A helical surface on an OsmC family protein from Bacillota poses a mixed chemical problem: acidic and basic side chains lie among small nonpolar patches, and a binder must cover those patches while leaving the polar groups a partner or access to water. The binder here is a nanobody. All structures and binding effects described below are inferred by computation, not observed in experiments.

Target sequence: MITVTGTRENYIAEMTADRGTLNATHCDIPVEQGGDNAYMRPGETLLSALGACMNITARKYLNRDGLDYESVTVKAEMARENGVTKIRTKLEIHGALSQADKDRIIAEVASCPVCEILSGPIELGKLD

Starting nanobody: QVQLQESGGGLVQAGGSLRLSCAASGTGYSISLMGWYRQAPGKEREFVAAILRGGNTNYADSVKGRFTISRDNAKNTVYLQMNSLKPEDTAVYYCAVSAVDLRTWLMDDYWGQGTQVTVSS

Numbering runs sequentially along each chain, without an antibody numbering scheme. Each round mutates the template, the best design so far, and is judged against it.

## Round 1: Position 58

Q: What does N to W at position 58, in CDR2, do?

A: Predicted binding is about the same, and the template stays. N58 lies against target R104, whereas the larger tryptophan meets target A107, exchanging one contact for another.

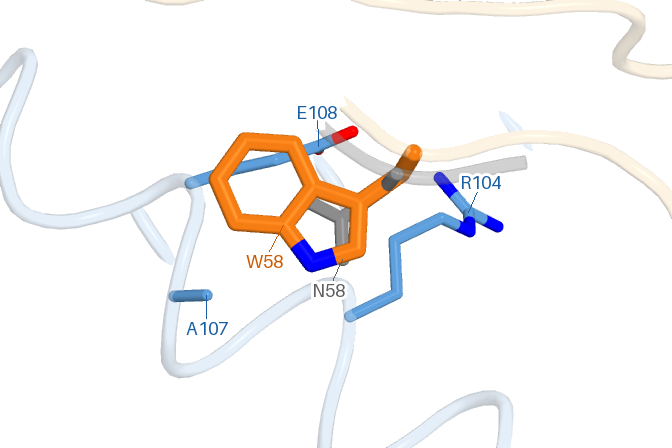
N to W at position 58 near target R104, A107 and E108, with the old side chain gray, the new one orange and target residues blue. Throughout, dashed lines are the polar contacts of just the one model drawn; a bond that most other predictions lack is treated as absent in the text.

## Round 2: Position 96

Q: How does A to I at position 96, in CDR3, fare?

A: It is predicted to weaken binding and is dropped. Alanine has no steady target contact, and isoleucine only grazes target R64. Binder L33 loses target Y61, and binder L52 loses target E108 and S111, suggesting that the added bulk shifts the fit.

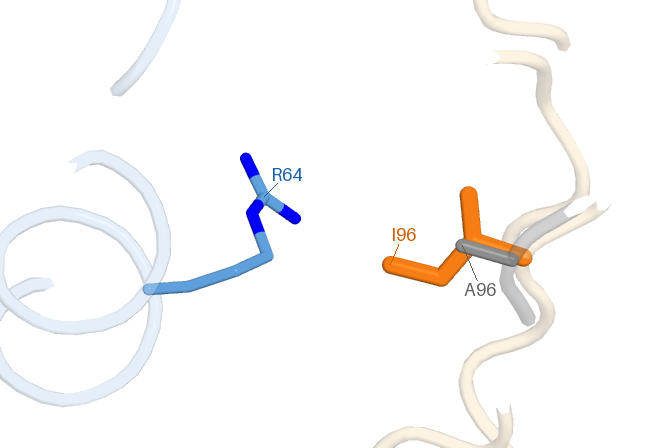
A to I at position 96, with target R64.

## Round 3: Positions 33, 58 and 107

Q: What follows from L to N at position 33 (CDR1), N to W at position 58 (CDR2) and M to I at position 107 (CDR3)?

A: The design is predicted to bind more tightly and becomes the template. Where L33 rests against target Y61 and E108, the N33 amide hydrogen-bonds to target S111 and the E108 backbone. W58 now spans target D103, R104 and A107. I107 trades target Y61 for S111, keeping T57, P113 and a backbone hydrogen bond to K60.

Among the shifts elsewhere, binder S32 loses hydrogen bonds to target E116 and the S111 backbone. The new polar pairing and broader coverage may outweigh those losses, but no single mutation can take the credit.

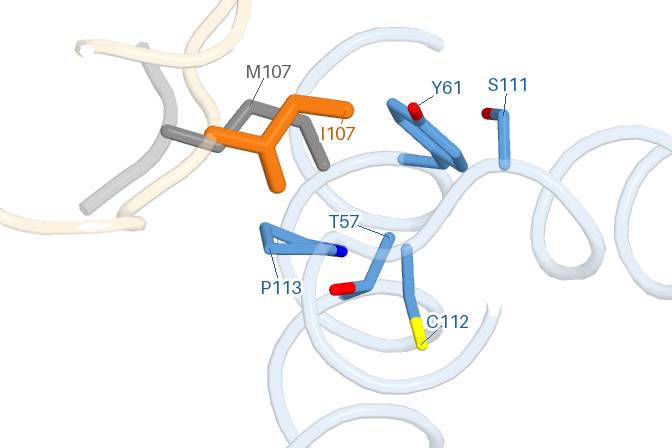
M to I at position 107, with target T57, Y61, S111, C112 and P113.

## Round 4: Position 104

Q: What is the effect of T to D at position 104, in CDR3?

A: The mutation is computed to be roughly neutral and is not kept. Neither side chain steadily contacts the target, so the new charge probably faces water.

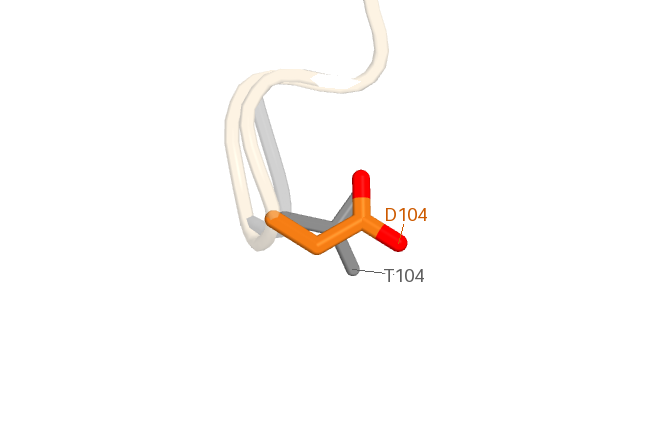
T to D at position 104, with no target residue close enough to draw.

## Round 5: Position 109

Q: How does D to Y at position 109, in CDR3, fare?

A: It is predicted to strengthen binding and joins the template. Aspartate touches target Y61 and forms a salt bridge with target R64, while tyrosine lies against target K60 and R64. Binder R53 gains contact with target S111, though binder R45 loses its hydrogen bond to the target R64 backbone. A ring against these long basic side chains may be worth more than the charge pair.

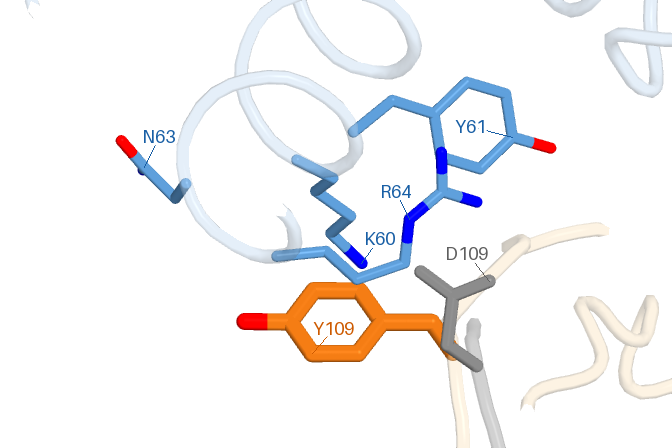
D to Y at position 109, with target K60, Y61, N63 and R64.

## Round 6: Position 100

Q: What does V to T at position 100, in CDR3, do?

A: Predicted binding hardly moves, and valine stays. Both residues touch target P113, plausibly because their branched shapes are so similar.

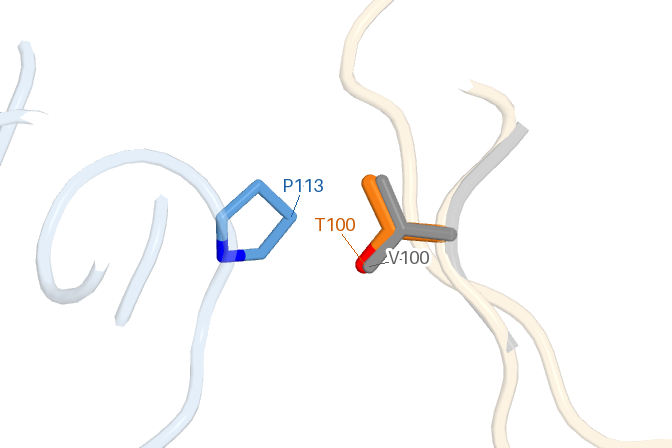
V to T at position 100, with target P113.

## Round 7: Positions 33, 53 and 109

Q: What comes of N to L at position 33, R to Y at position 53 (CDR2) and Y to E at position 109?

A: This is a far poorer predicted binder, so the template stands. L33 touches target Y61 and E108 but cannot replace the amide's hydrogen bonds. Y53 has no steady contact, forfeiting the salt bridge to target E116, and E109 meets target Y61 instead of K60 and R64. Any of these losses may contribute.

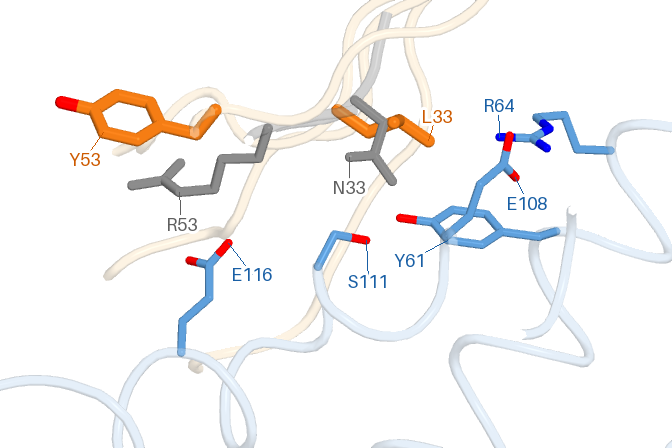
N to L at position 33 and R to Y at position 53, with target Y61, R64, E108, S111 and E116.

## Round 8: Position 107

Q: What happens with I to M at position 107, restoring the starting residue?

A: Predicted binding is essentially unchanged, and isoleucine stays. Methionine keeps target T57, P113 and the backbone hydrogen bond, and also leans against target K60 and Y61. This hints that the gain in round 3 owes more to the other mutations.

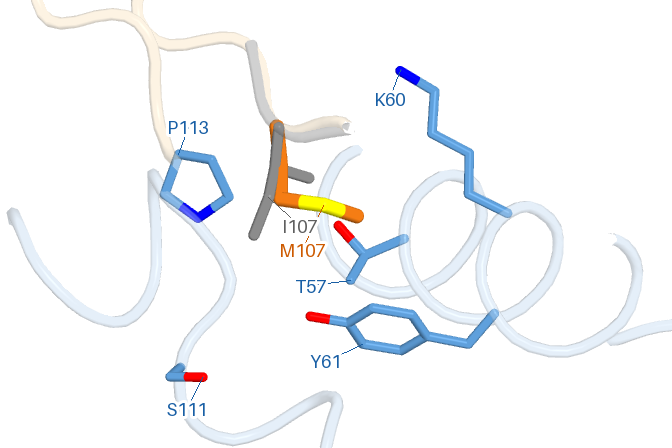
I to M at position 107, with target T57, K60, Y61, S111 and P113.

## Round 9: Positions 33, 52 and 109

Q: How do N to S at position 33, L to Y at position 52 (CDR2) and Y to W at position 109 fare together?

A: They are computed to be strongly unfavorable and are discarded. The shorter S33 hydrogen-bonds to target E108 but misses S111. Y52 keeps target A107 and E108, adding a hydrogen bond to the R104 backbone, and W109 keeps target K60 and R64. Binder R53 also loses target S111. Those S111 losses or the bulkier rings may be responsible, but the contacts do not settle it.

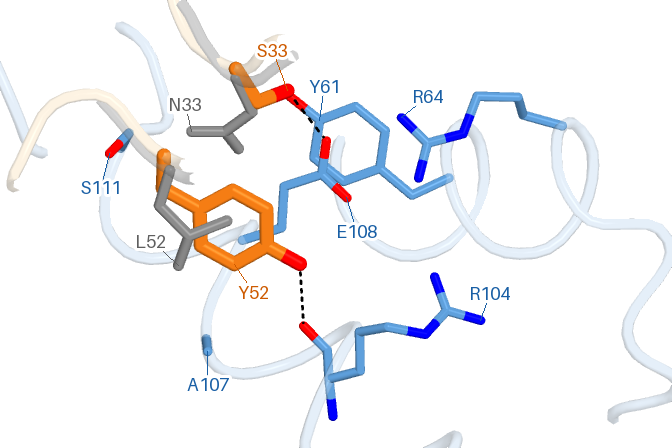
N to S at position 33 and L to Y at position 52, with target Y61, R64, R104, A107, E108 and S111.

## Round 10: Position 33

Q: What does N to W at position 33 do?

A: The design is predicted to bind much more weakly, so asparagine stays. Tryptophan contacts target R64 and hydrogen-bonds to target E108, but the bonds to S111 and the E108 backbone disappear, and binder R53 loses target S111. The spot seems to suit a compact amide.

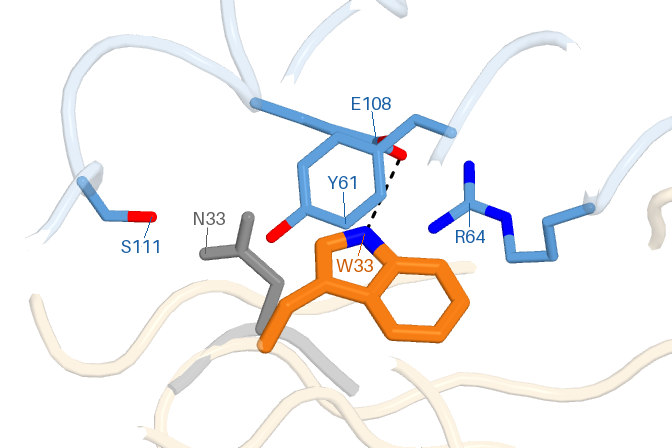
N to W at position 33, with target Y61, R64, E108 and S111.

## Round 11: Position 53

Q: What is the effect of R to Q at position 53?

A: It makes little difference to predicted binding, and arginine is retained. Glutamine still touches target S111 but lacks the salt bridge to target E116, which therefore appears dispensable.

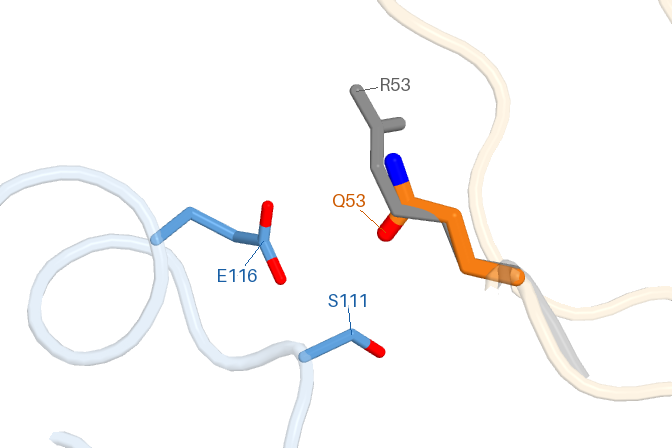
R to Q at position 53, with target S111 and E116.

## Round 12: Positions 52, 98 and 106

Q: What follows from L to V at position 52 plus, in CDR3, S to R at position 98 and L to Y at position 106?

A: The set is predicted to weaken binding greatly and is dropped. In the template, L52 touches target A107 and E108, S98 hydrogen-bonds to target Y61, and L106 brushes target P113. The variant cannot be placed reliably on the target, so its contacts are unknown, and crowding by arginine is only a guess.

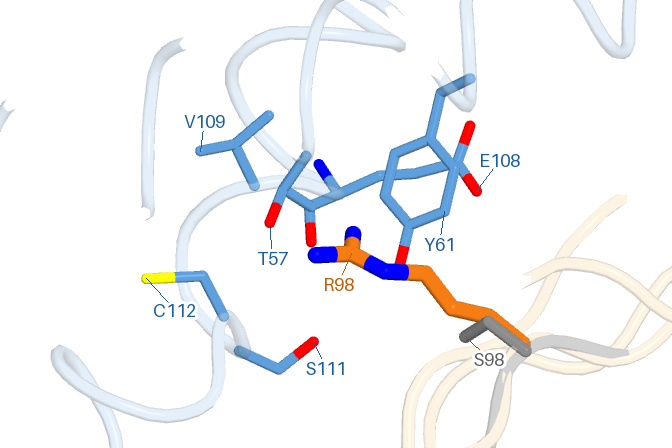
S to R at position 98, laid onto the template's pose, with target T57, Y61, E108, V109, S111 and C112.

## Round 13: Position 52

Q: How does L to K at position 52 fare?

A: Lysine is computed to be highly unfavorable, and leucine stays. Contact with target A107 and E108 gives way to a glancing touch on A110 and S111. Binder S32 and R53 lose their links to target S111, and binder W58 loses target D103. A charged tip probably suits this partly nonpolar patch poorly.

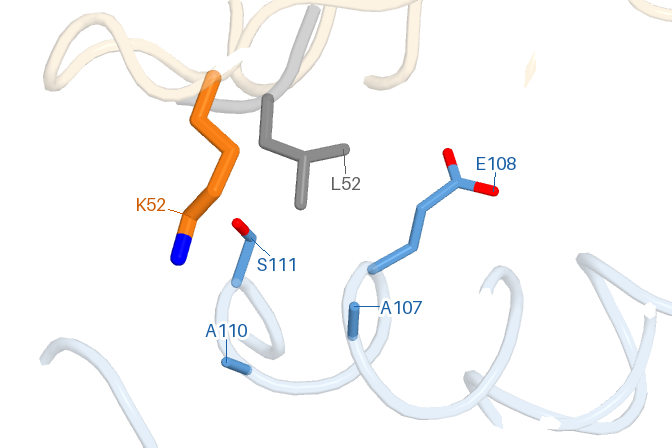
L to K at position 52, with target A107, E108, A110 and S111.

## Round 14: Positions 98, 106 and 109

Q: What comes of S to T at position 98, L to I at position 106 and Y to H at position 109?

A: The result is a much poorer predicted binder and is set aside. T98 touches target Y61 without serine's hydrogen bond, I106 only skims target K60 and P113, and the smaller H109 keeps target R64 but loses K60. Binder R53 loses target S111. Modest losses may add up, though their shares cannot be separated.

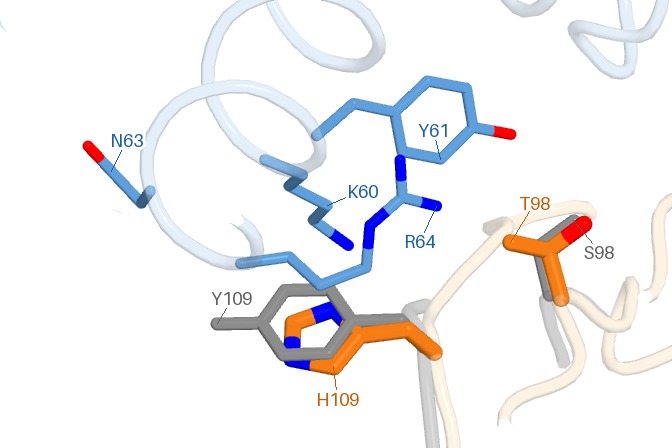
Y to H at position 109 and S to T at position 98, with target K60, Y61, N63 and R64.

## Round 15: Positions 53, 56 and 109

Q: What happens with R to L at position 53, N to T at position 56 (CDR2) and Y to D at position 109?

A: The design is predicted to bind more weakly and is not adopted. L53 loses target S111 and only grazes E116, while position 56 has no steady contact before or after. D109 regains target Y61 and the R64 salt bridge but gives up K60. Undoing round 5 plausibly explains some of the decline.

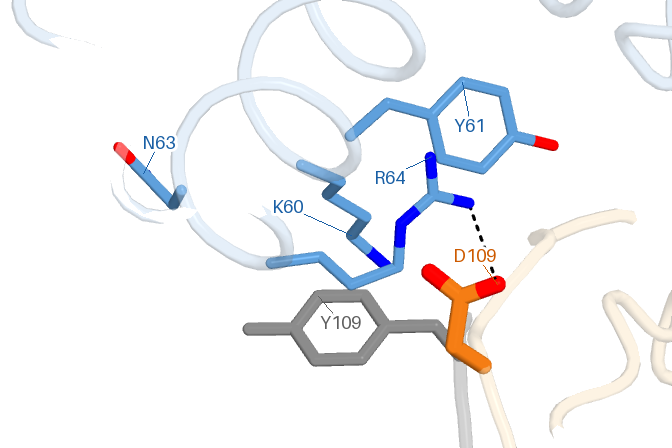
Y to D at position 109, with target K60, Y61, N63 and R64.

## What this target wants

The best design is the template from round 5, carrying N33, W58, I107 and Y109. It is a far better predicted binder than the start, and its interface is modelled with confidence.

Final nanobody: QVQLQESGGGLVQAGGSLRLSCAASGTGYSISNMGWYRQAPGKEREFVAAILRGGNTWYADSVKGRFTISRDNAKNTVYLQMNSLKPEDTAVYYCAVSAVDLRTWLIDYYWGQGTQVTVSS

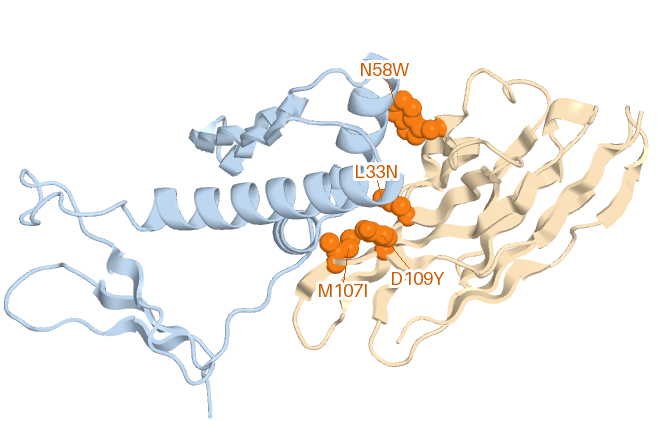
The final complex, with the target pale blue, the binder pale orange and side chains that differ from the start as orange spheres.

The predictions favor a compact amide at binder position 33 for target S111 and the E108 backbone, leucine at 52 against target A107 and E108, and tyrosine at 109 along target K60 and R64. Binder W58 covers target D103, R104 and A107, though it brings no predicted gain alone. Binder S98 hydrogen-bonds to target Y61, but is only varied alongside other positions. Binder S32, Y37, F47, W105 and W111 add contacts whose importance is untested.

There is latitude for isoleucine or methionine at binder position 107, valine or threonine at 100, and arginine or glutamine at 53. The predictions disfavor tryptophan at 33, lysine at 52 and isoleucine at 96. Despite this surface's many charges, they lean toward close fit and well-placed hydrogen bonds over salt bridges.